A nanobody against the bacterial DNA polymerase beta subunit

An aspartate on a strand of the bacterial DNA polymerase beta subunit is the most distinctive residue of this site, pairing with both basic side chains and backbone of the starting nanobody. Around it lie other charged residues and a patch of aliphatic and aromatic side chains.

Target sequence: MPARIQPDKQRLNDFCRRYHIRRLAVSGSIVRGDFRPESDVDVLIEFDPDHRPGMVGLQEIEEGLSGFYDGHRIDLLNPKYLNPRLRDRLLRDAEVVFAER

Starting nanobody: QVQLQESGGGLVQAGGSLRLTCALSERPPWMKALGWFRQPPGKEREFVASLRLRGGSTHYTDSVKGRFTISRDNAENTLYLQMNSLKTEDTAVYYCAATFTRRVRREEYYDYWGQGTQVTVSS

Predicted starting complex, target first:
Amino acid sequence: MPARIQPDKQRLNDFCRRYHIRRLAVSGSIVRGDFRPESDVDVLIEFDPDHRPGMVGLQEIEEGLSGFYDGHRIDLLNPKYLNPRLRDRLLRDAEVVFAER
Amino acid sequence: QVQLQESGGGLVQAGGSLRLTCALSERPPWMKALGWFRQPPGKEREFVASLRLRGGSTHYTDSVKGRFTISRDNAENTLYLQMNSLKTEDTAVYYCAATFTRRVRREEYYDYWGQGTQVTVSS
């Protein structure tokens, strides 16, 4: 049986729109299939133009996404701040789970 | 974007102490942890210590536990490494670094680095 976590698509879409998320992708072990109970979920996030959440907003998003992924800890990553080598490695395995049309 | 600058290195006798300082130009909300690495002569750069900005948890490589303490001052955007009971094997160039990930022990996850400060421990 598949071990990959598959969030409810409609609920995830509603969450992303509420928090002004333009694009959301998951990467790392959850995509590769070596995901373990103690694994973090790497999440690459892009917000709508001009939306700049503060630290409280980012924490709320992390906690909400954790609920979609069986309570696993979320490593919420902004590709803009990652060095190119790490960014390219994470994007290679990334799976888009939400994108605004 | 964030710039880091180390200071406080120098020559010290074994058993002595030094405090390294790392000044940060800013503290972006996406920055998750700060760390110290060192490069001994002729060796690869290695992890020394890290500090998570949320929650304040610390991690140390085994060879420095009980001797080194990582800490910070939020008001001055400053990271410290207090090094006590120094040994000749602690001789290295010390670097501070910042990561935008939760992975704190491996240098490949650190995105911004200082220029380094030399620490030399004589017998």
């Amino acid at each position: 049986m598949p071990a990959r976590i598959q969030p409810d698509k409609q609920r995830l879409n509603d969450f992303c729109r509420r928090y002004h998320i333009r694009r959301l992708a998951v990467s790392g072990s959850i995509v590769r299939g070596d995901f373990r109970p103690e694994s973090d979920v790497d999440v690459l996030i892009e917000f709508d133009p001009d939306h700049r959440p503060g630290m409280v907003g980012l924490q709320e998003i992390e906690e909400g996404l954790s609920g979609f992924y069986d309570g696993h800890r979320i490593d919420l990553l902004n590709p803009k701040y990652l060095n190119p080598r790490l960014r390219d490695r994470l994007l290679r395995d990334a799976e888009v789970v939400f994108a605004e049309r | 974007q964030v710039q880091l600058q180390e200071s406080g290195g120098g020559l010290v006798q074994a058993g002595g102490s030094l405090r390294l300082t790392c000044a940060l130009s800013e503290r972006p909300p996406w920055m998750k942890a700060l760390g110290w690495f060192r490069q001994p002569p002729g060796k690869e750069r290695e992890f020394v210590a890290s500090l998570r900005l949320r929650g304040g948890s610390t991690h140390y490589t085994d060879s420095v536990k009980g001797r080194f303490t990582i800490s910070r001052d939020n008001a001055e955007n400053t990271l410290y490494l207090q090094m006590n009971s120094l040994k000749t094997e602690d001789t290295a160039v010390y670097y501070c670094a910042a990561t935008f990930t939760r992975r704190v022990r491996r240098e490949e996850y650190y995105d911004y680095w200082g220029q380094g400060t030399q620490v030399t421990v004589s017998s």

Every structure and outcome here comes from computation, and no binding has been measured.

The aspartate, target Asp75, forms salt bridges with binder Lys32 in CDR1 and Arg103 in CDR3. Binder Trp30 lies against target Ile45, Phe47, Leu58, Leu76, Leu77, Asn78 and Tyr81, while binder Arg54 in CDR2 pairs with target Glu62. Each design alters the best nanobody so far, called the parent.

1. Arg103Leu replaces the CDR3 arginine that forms salt bridges with target Asp42 and Asp75. The design is a far poorer predicted binder, and the parent stays. No reliable placement on the target emerges, so new contacts cannot be described. Leucine cannot pair with carboxylates, and leaving this acidic spot without the arginine's charge is the likely cost.

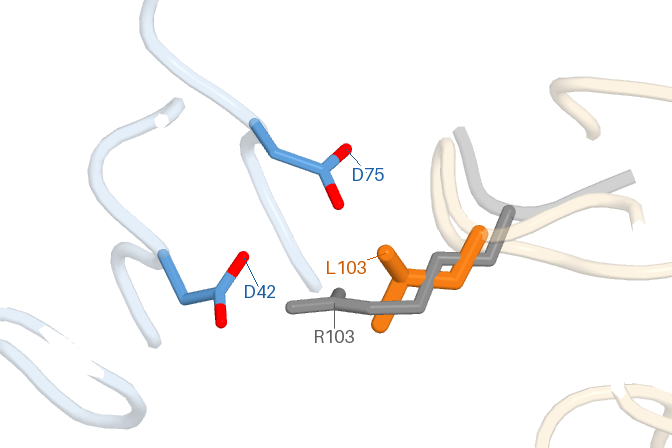
Arg103Leu beside target Asp42 and Asp75, with the old side chain gray, the new one orange and target residues blue. Each close-up shows one of several predicted models, with close polar atoms joined by dashes; some don't hold up in repeat predictions, and the text doesn't count them.

2. Phe100Trp enlarges the CDR3 ring that rests against target Tyr81. Predicted binding is weaker, and phenylalanine is retained. Tryptophan still meets Tyr81, but binder Arg102 loses its packing against target Arg73. The larger ring may displace the neighbouring stretch of loop without finding a new partner.

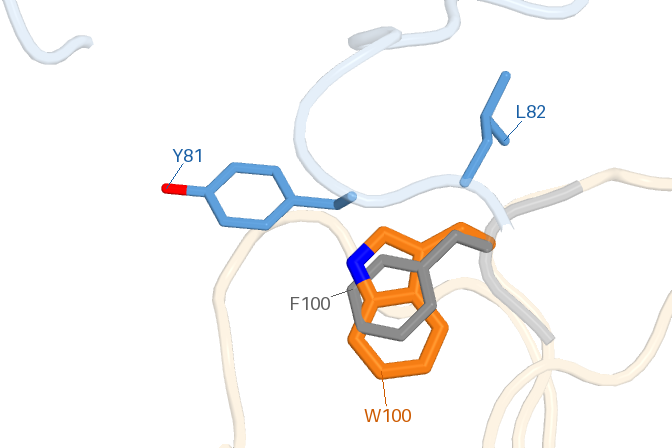
Phe100Trp with target Tyr81 and Leu82.

3. Glu108Arg and Tyr109Leu alter adjacent CDR3 residues, the glutamate paired with target Arg89 and the tyrosine lying against target Leu86. This design is predicted to bind more weakly, and neither substitution is kept. Arg108 only grazes target Asn83, Leu109 has no lasting contact, and binder Arg103 loses its salt bridge to Asp75. Reversing the charge near Arg89 is a plausible penalty, but the leucine may also contribute.

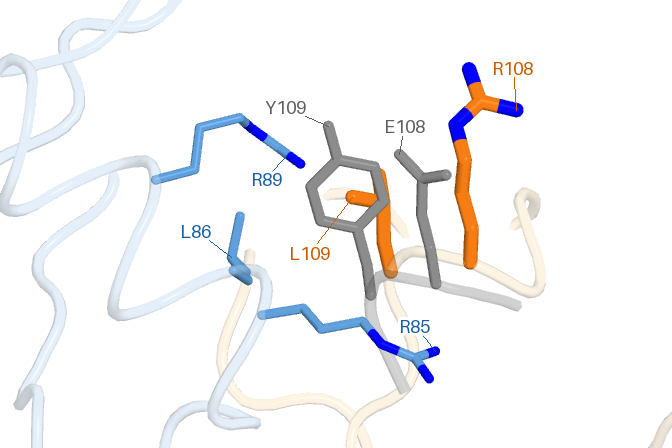
Glu108Arg and Tyr109Leu with target Arg85, Leu86 and Arg89.

4. Pro28Asn changes a CDR1 proline that has no consistent contact with the target. The result is a better predicted binder, which becomes the parent. Asn28 packs against target Tyr81, while binder Tyr109 ceases to pack against target Leu86. The gain may come from the new contact or from freeing the backbone of the proline ring.

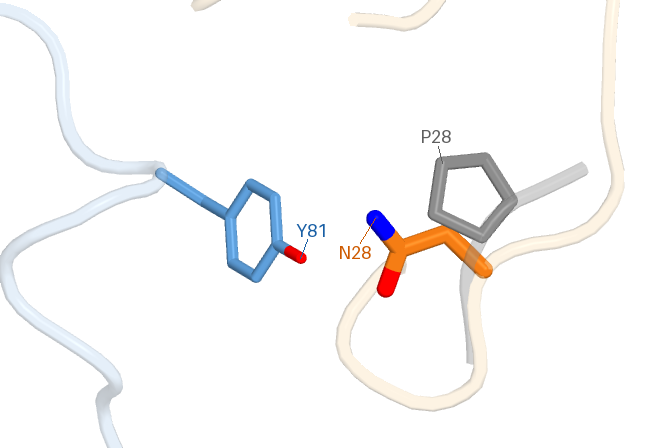
Pro28Asn with target Tyr81.

5. Tyr109Asp puts a small acidic residue in place of the CDR3 tyrosine, which now only brushes target Asn83. The design is predicted to bind more tightly and is carried forward. Asp109 has no steady partner on the target, so direct contacts do not explain the gain. A small polar group may simply suit this position better than a poorly packed ring.

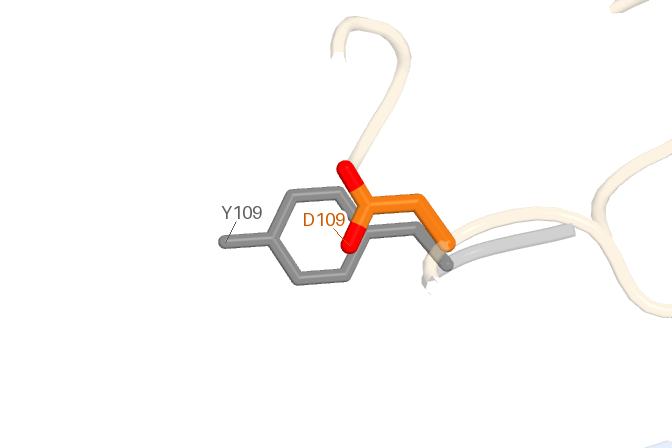
Tyr109Asp, with no target residue near enough to be drawn.

6. Arg102Lys alters a CDR3 arginine that pairs with target Asp40, lies against Asp75 and the like-charged Arg73, and hydrogen-bonds to Asp75 through its backbone. Predicted binding is about the same, and the parent stands. Lysine preserves the packing and backbone bond, pairs with target Glu62 instead of Asp40, and bonds to the backbone of target Ile74. One set of polar contacts appears to compensate for the other.

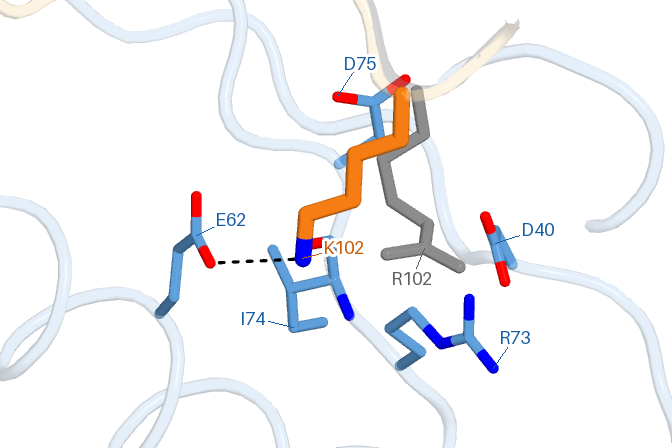
Arg102Lys among target Asp40, Glu62, Arg73, Ile74 and Asp75.

7. Thr101Gly removes the CDR3 side chain that sits against target Leu77. This gives a poorer predicted binder, so threonine stays. Glycine scarcely reaches target Leu77 and Leu82. Binder Arg102 leaves target Arg73 and gains a salt bridge to Asp42, while binder Arg54 loses its packing against target Gln59. Lost packing and a more flexible backbone probably unsettle the loop.

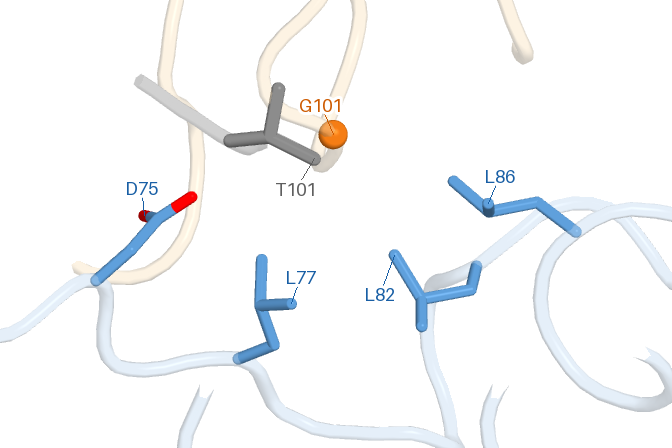
Thr101Gly with target Asp75, Leu77, Leu82 and Leu86.

8. Asp111Ser shortens and neutralizes a CDR3 residue that touches target Leu82 and hydrogen-bonds to the backbone and side chain of Asn83. Tighter binding is predicted, and the design becomes the parent. Serine bonds to the backbone of target Tyr81 and Asn83. Binder Glu108 trades a backbone bond to Asn83 for a salt bridge with target Arg89, and the backbone of binder Tyr110 now bonds to Asn83. The small hydroxyl side chain seems to let this part of CDR3 settle more favourably.

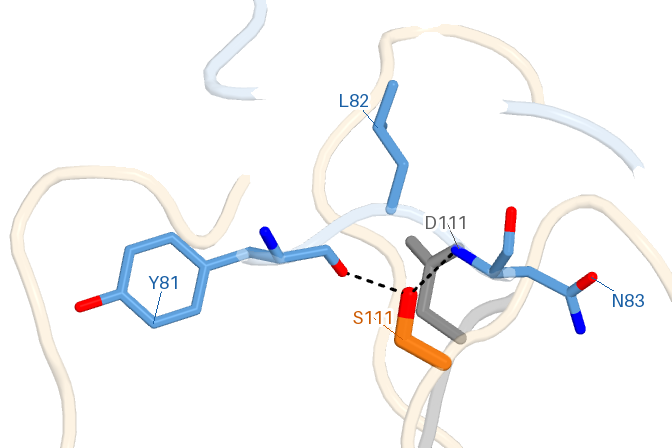
Asp111Ser with target Tyr81, Leu82 and Asn83.

9. Asp109Asn removes the charge from a CDR3 residue in glancing contact with target Leu86. The prediction is essentially unchanged, and aspartate remains. Asparagine makes no persistent contact, although binder Thr101 gains packing against Leu86. The negative charge therefore seems dispensable when size and polarity are preserved.

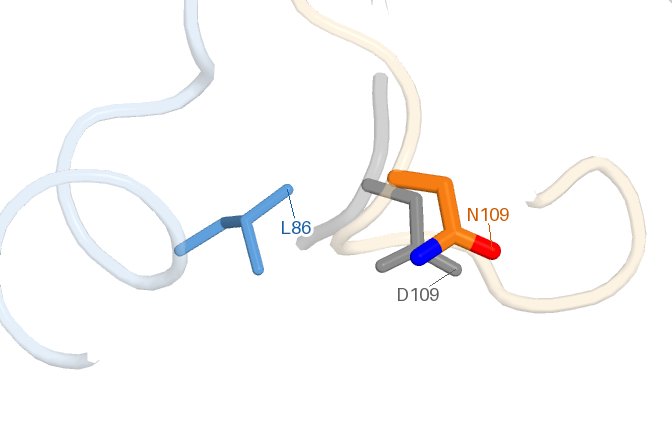
Asp109Asn with target Leu86.

10. Thr99Ser and Arg102Leu come together in CDR3. Thr99 has no regular target contact, whereas Arg102 pairs with target Asp40 and lies against Arg73 and Asp75. The pair yields a better predicted binder, and both pass into the parent. Ser99 also lacks a steady contact. Leu102 gives up the salt bridge but keeps the packing and the backbone bond to Asp75, and binder Thr101 gains packing against target Leu86. Relief of repulsion with Arg73 may help, although binder Arg52 now approaches that same charge. Neither substitution can be credited alone.

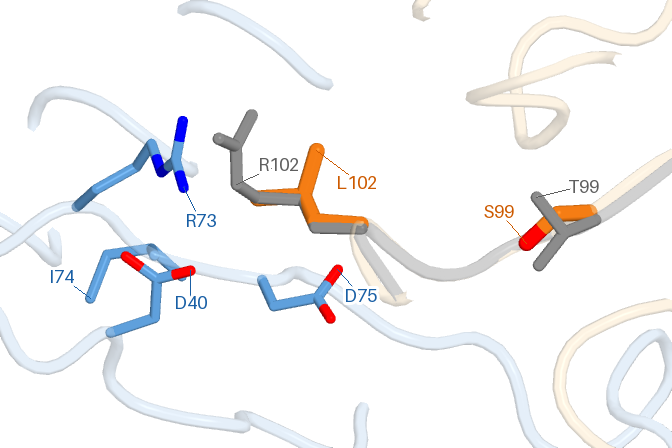
Arg102Leu and Thr99Ser, with target Asp40, Arg73, Ile74 and Asp75.

11. Phe100Tyr adds a hydroxyl to the CDR3 ring lying against target Tyr81. The design is predicted to bind about as well as the parent, which is retained. Tyrosine packs against the same residue, and its hydroxyl gains no target partner. Given the result with tryptophan, a single six-membered ring appears to be the better fit.

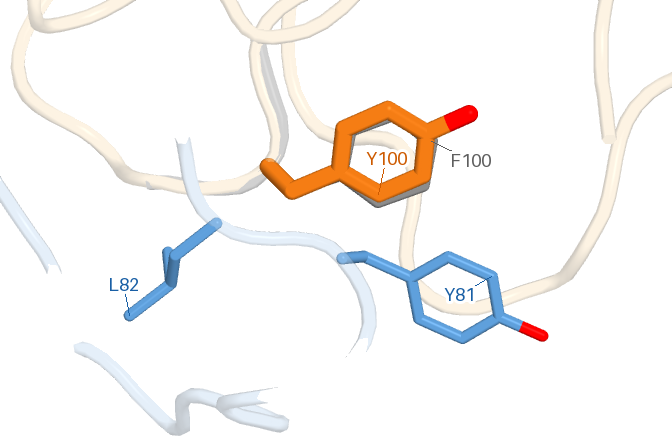
Phe100Tyr with target Tyr81 and Leu82.

12. Tyr110Lys replaces a CDR3 residue that engages target Asn83 through its backbone. Predicted binding weakens, and the substitution is dropped. The backbone bond survives and binder Lys32 gains a salt bridge with target Glu62, so the contacts leave the loss unexplained. The ring may support the conformation of the loop itself.

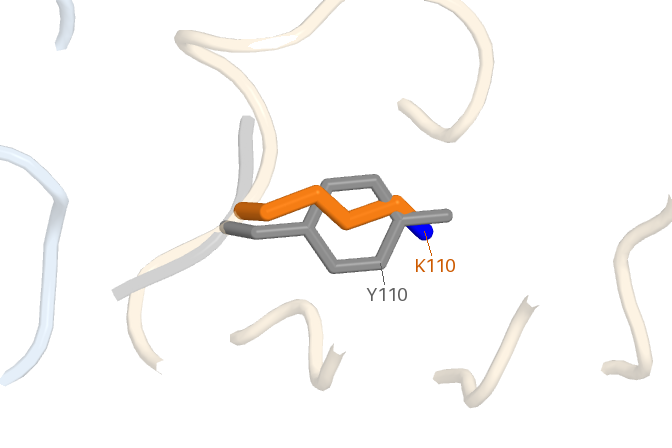
Tyr110Lys, with no target residue close enough to show.

13. Pro29Gly removes a CDR1 ring that rests on target Gly54, Met55 and Leu58. There is little change in predicted binding, and proline stays. Glycine only skims Met55 and Leu58. Either this packing contributes little, or added backbone freedom may offset its loss.

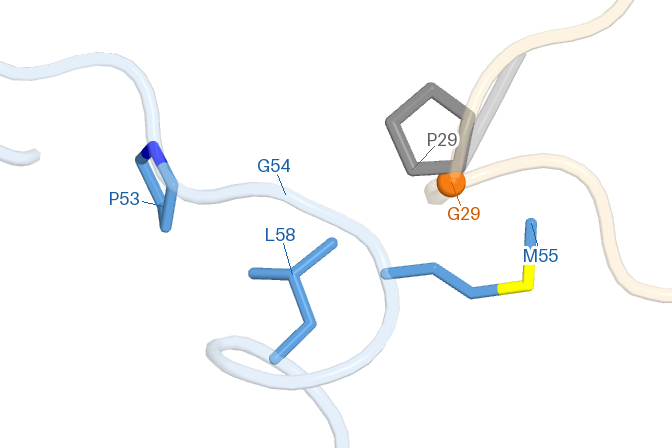
Pro29Gly with target Pro53, Gly54, Met55 and Leu58.

14. Asp109Leu places a hydrophobic side chain where the CDR3 aspartate just reaches target Leu86. The design is a poorer predicted binder and is set aside. Leucine does pack against Leu86, but binder Arg103 loses both its own contact with Leu86 and its salt bridge to target Asp75. The new contact probably displaces a more valuable one. The same salt bridge is lost in design 3, which also carries Leu109.

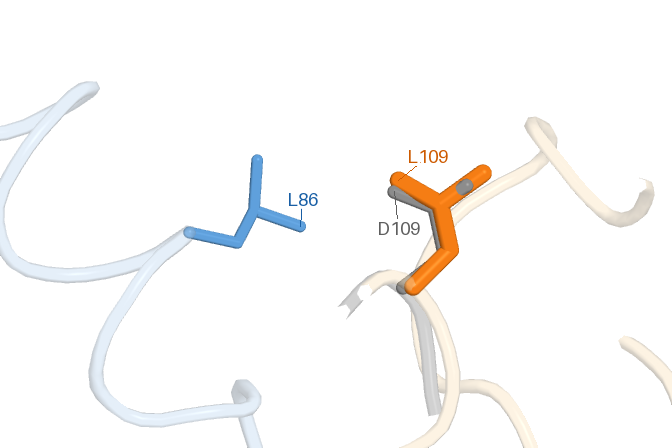
Asp109Leu with target Leu86.

15. Leu102Arg and Glu108His change the CDR3 leucine lying against target Arg73 and Asp75 and the glutamate paired with target Arg89. Predicted binding holds roughly level, and neither is adopted. Arg102 keeps the leucine's contacts and recovers the salt bridge to target Asp40, bringing its charge beside Arg73 as binder Arg52 moves away. His108 rests against target Arg85, without the Arg89 pairing. The substitutions may each be neutral, or their effects may cancel.

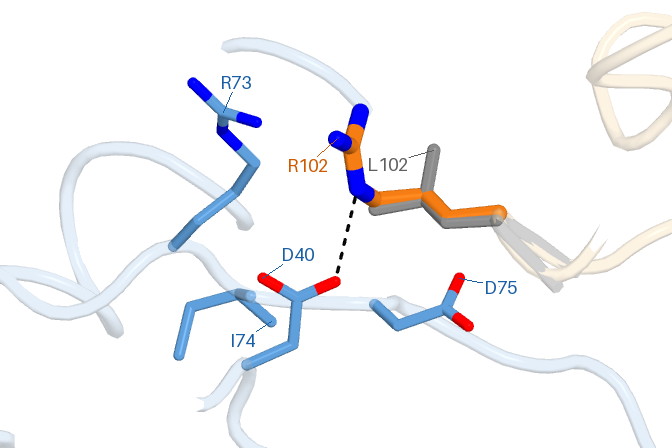
Leu102Arg with target Asp40, Arg73, Ile74 and Asp75.

16. Glu107Gln neutralizes a CDR3 residue at the fringe of target Asn83. The design is a comparable predicted binder, leaving the parent in place. Glutamine makes the same faint contact, which suggests that the charge matters little here.

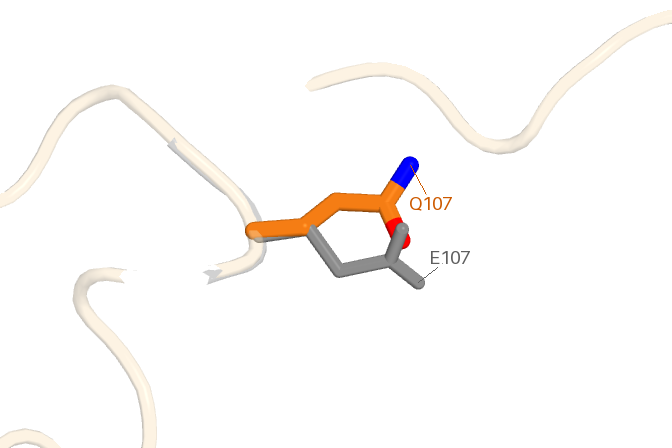
Glu107Gln, with no target residue within drawing range.

17. Leu102Arg and Ser111Asp restore two starting CDR3 residues, replacing the leucine against target Arg73 and Asp75 and the serine bonded to the backbone of target Tyr81 and Asn83. The design is predicted to bind more weakly and is not kept. Arg102 again pairs with target Asp40 and sits near Arg73, while Asp111 returns to target Leu82 and Asn83. Among other shifts, binder Thr101 loses a hydrogen bond to Asp75 and moves from target Leu86 to Leu77. The loss fits the advantage of serine in design 8, but cannot be assigned to one substitution.

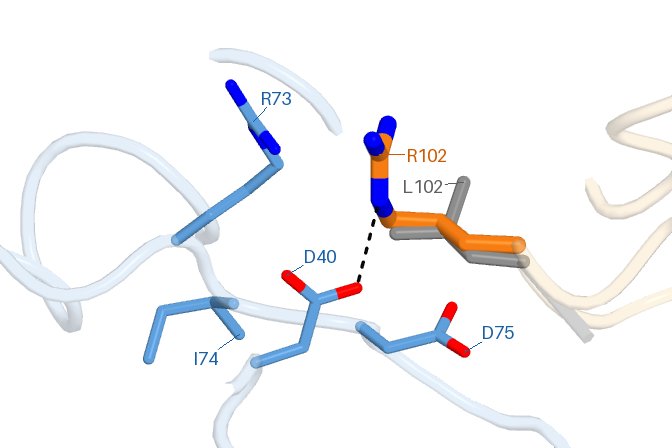
Leu102Arg beside target Asp40, Arg73, Ile74 and Asp75.

The best design overall is design 10, a far better predicted binder than the starting nanobody, with a confidently modelled interface. It carries Pro28Asn, Thr99Ser, Arg102Leu, Tyr109Asp and Asp111Ser.

Final sequence: QVQLQESGGGLVQAGGSLRLTCALSERNPWMKALGWFRQPPGKEREFVASLRLRGGSTHYTDSVKGRFTISRDNAENTLYLQMNSLKTEDTAVYYCAASFTLRVRREEDYSYWGQGTQVTVSS

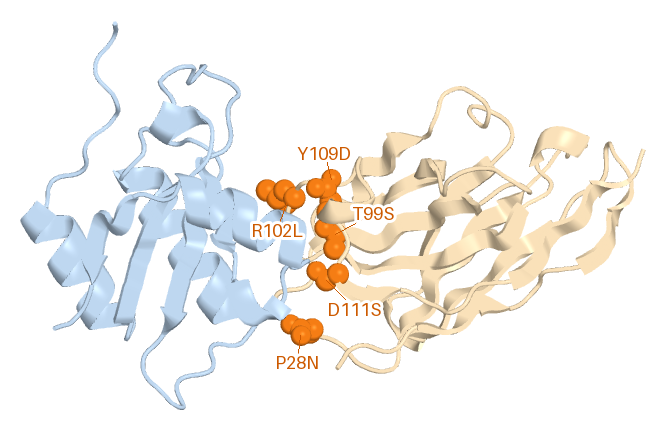
The final complex, with the target pale blue, the binder pale orange and side chains that differ from the start shown as orange spheres.

For this target, the predictions favour positive charge facing the acidic strand residues, above all binder Arg103 against target Asp42 and Asp75. Binder Trp30 on the hydrophobic patch, Lys32 at Asp75 and Arg54 at target Glu62 are present from start to finish, although no substitution tests them. Along CDR3, the favoured residues are phenylalanine or tyrosine at 100 against target Tyr81, threonine at 101, and tyrosine over lysine at 110. Position 102 accommodates leucine, arginine or lysine, each preserving the packing and the backbone bond to Asp75.

Small polar side chains are favoured around this core: asparagine at binder position 28, aspartate or asparagine at 109, and serine at 111, where it bonds to the target backbone. The predictions disfavour leucine at 103, a larger ring at 100, glycine at 101, hydrophobic bulk at 109 and, less certainly, arginine at 108 near target Arg89. An added contact appears to be a poor trade if it draws binder Arg103 away from target Asp75.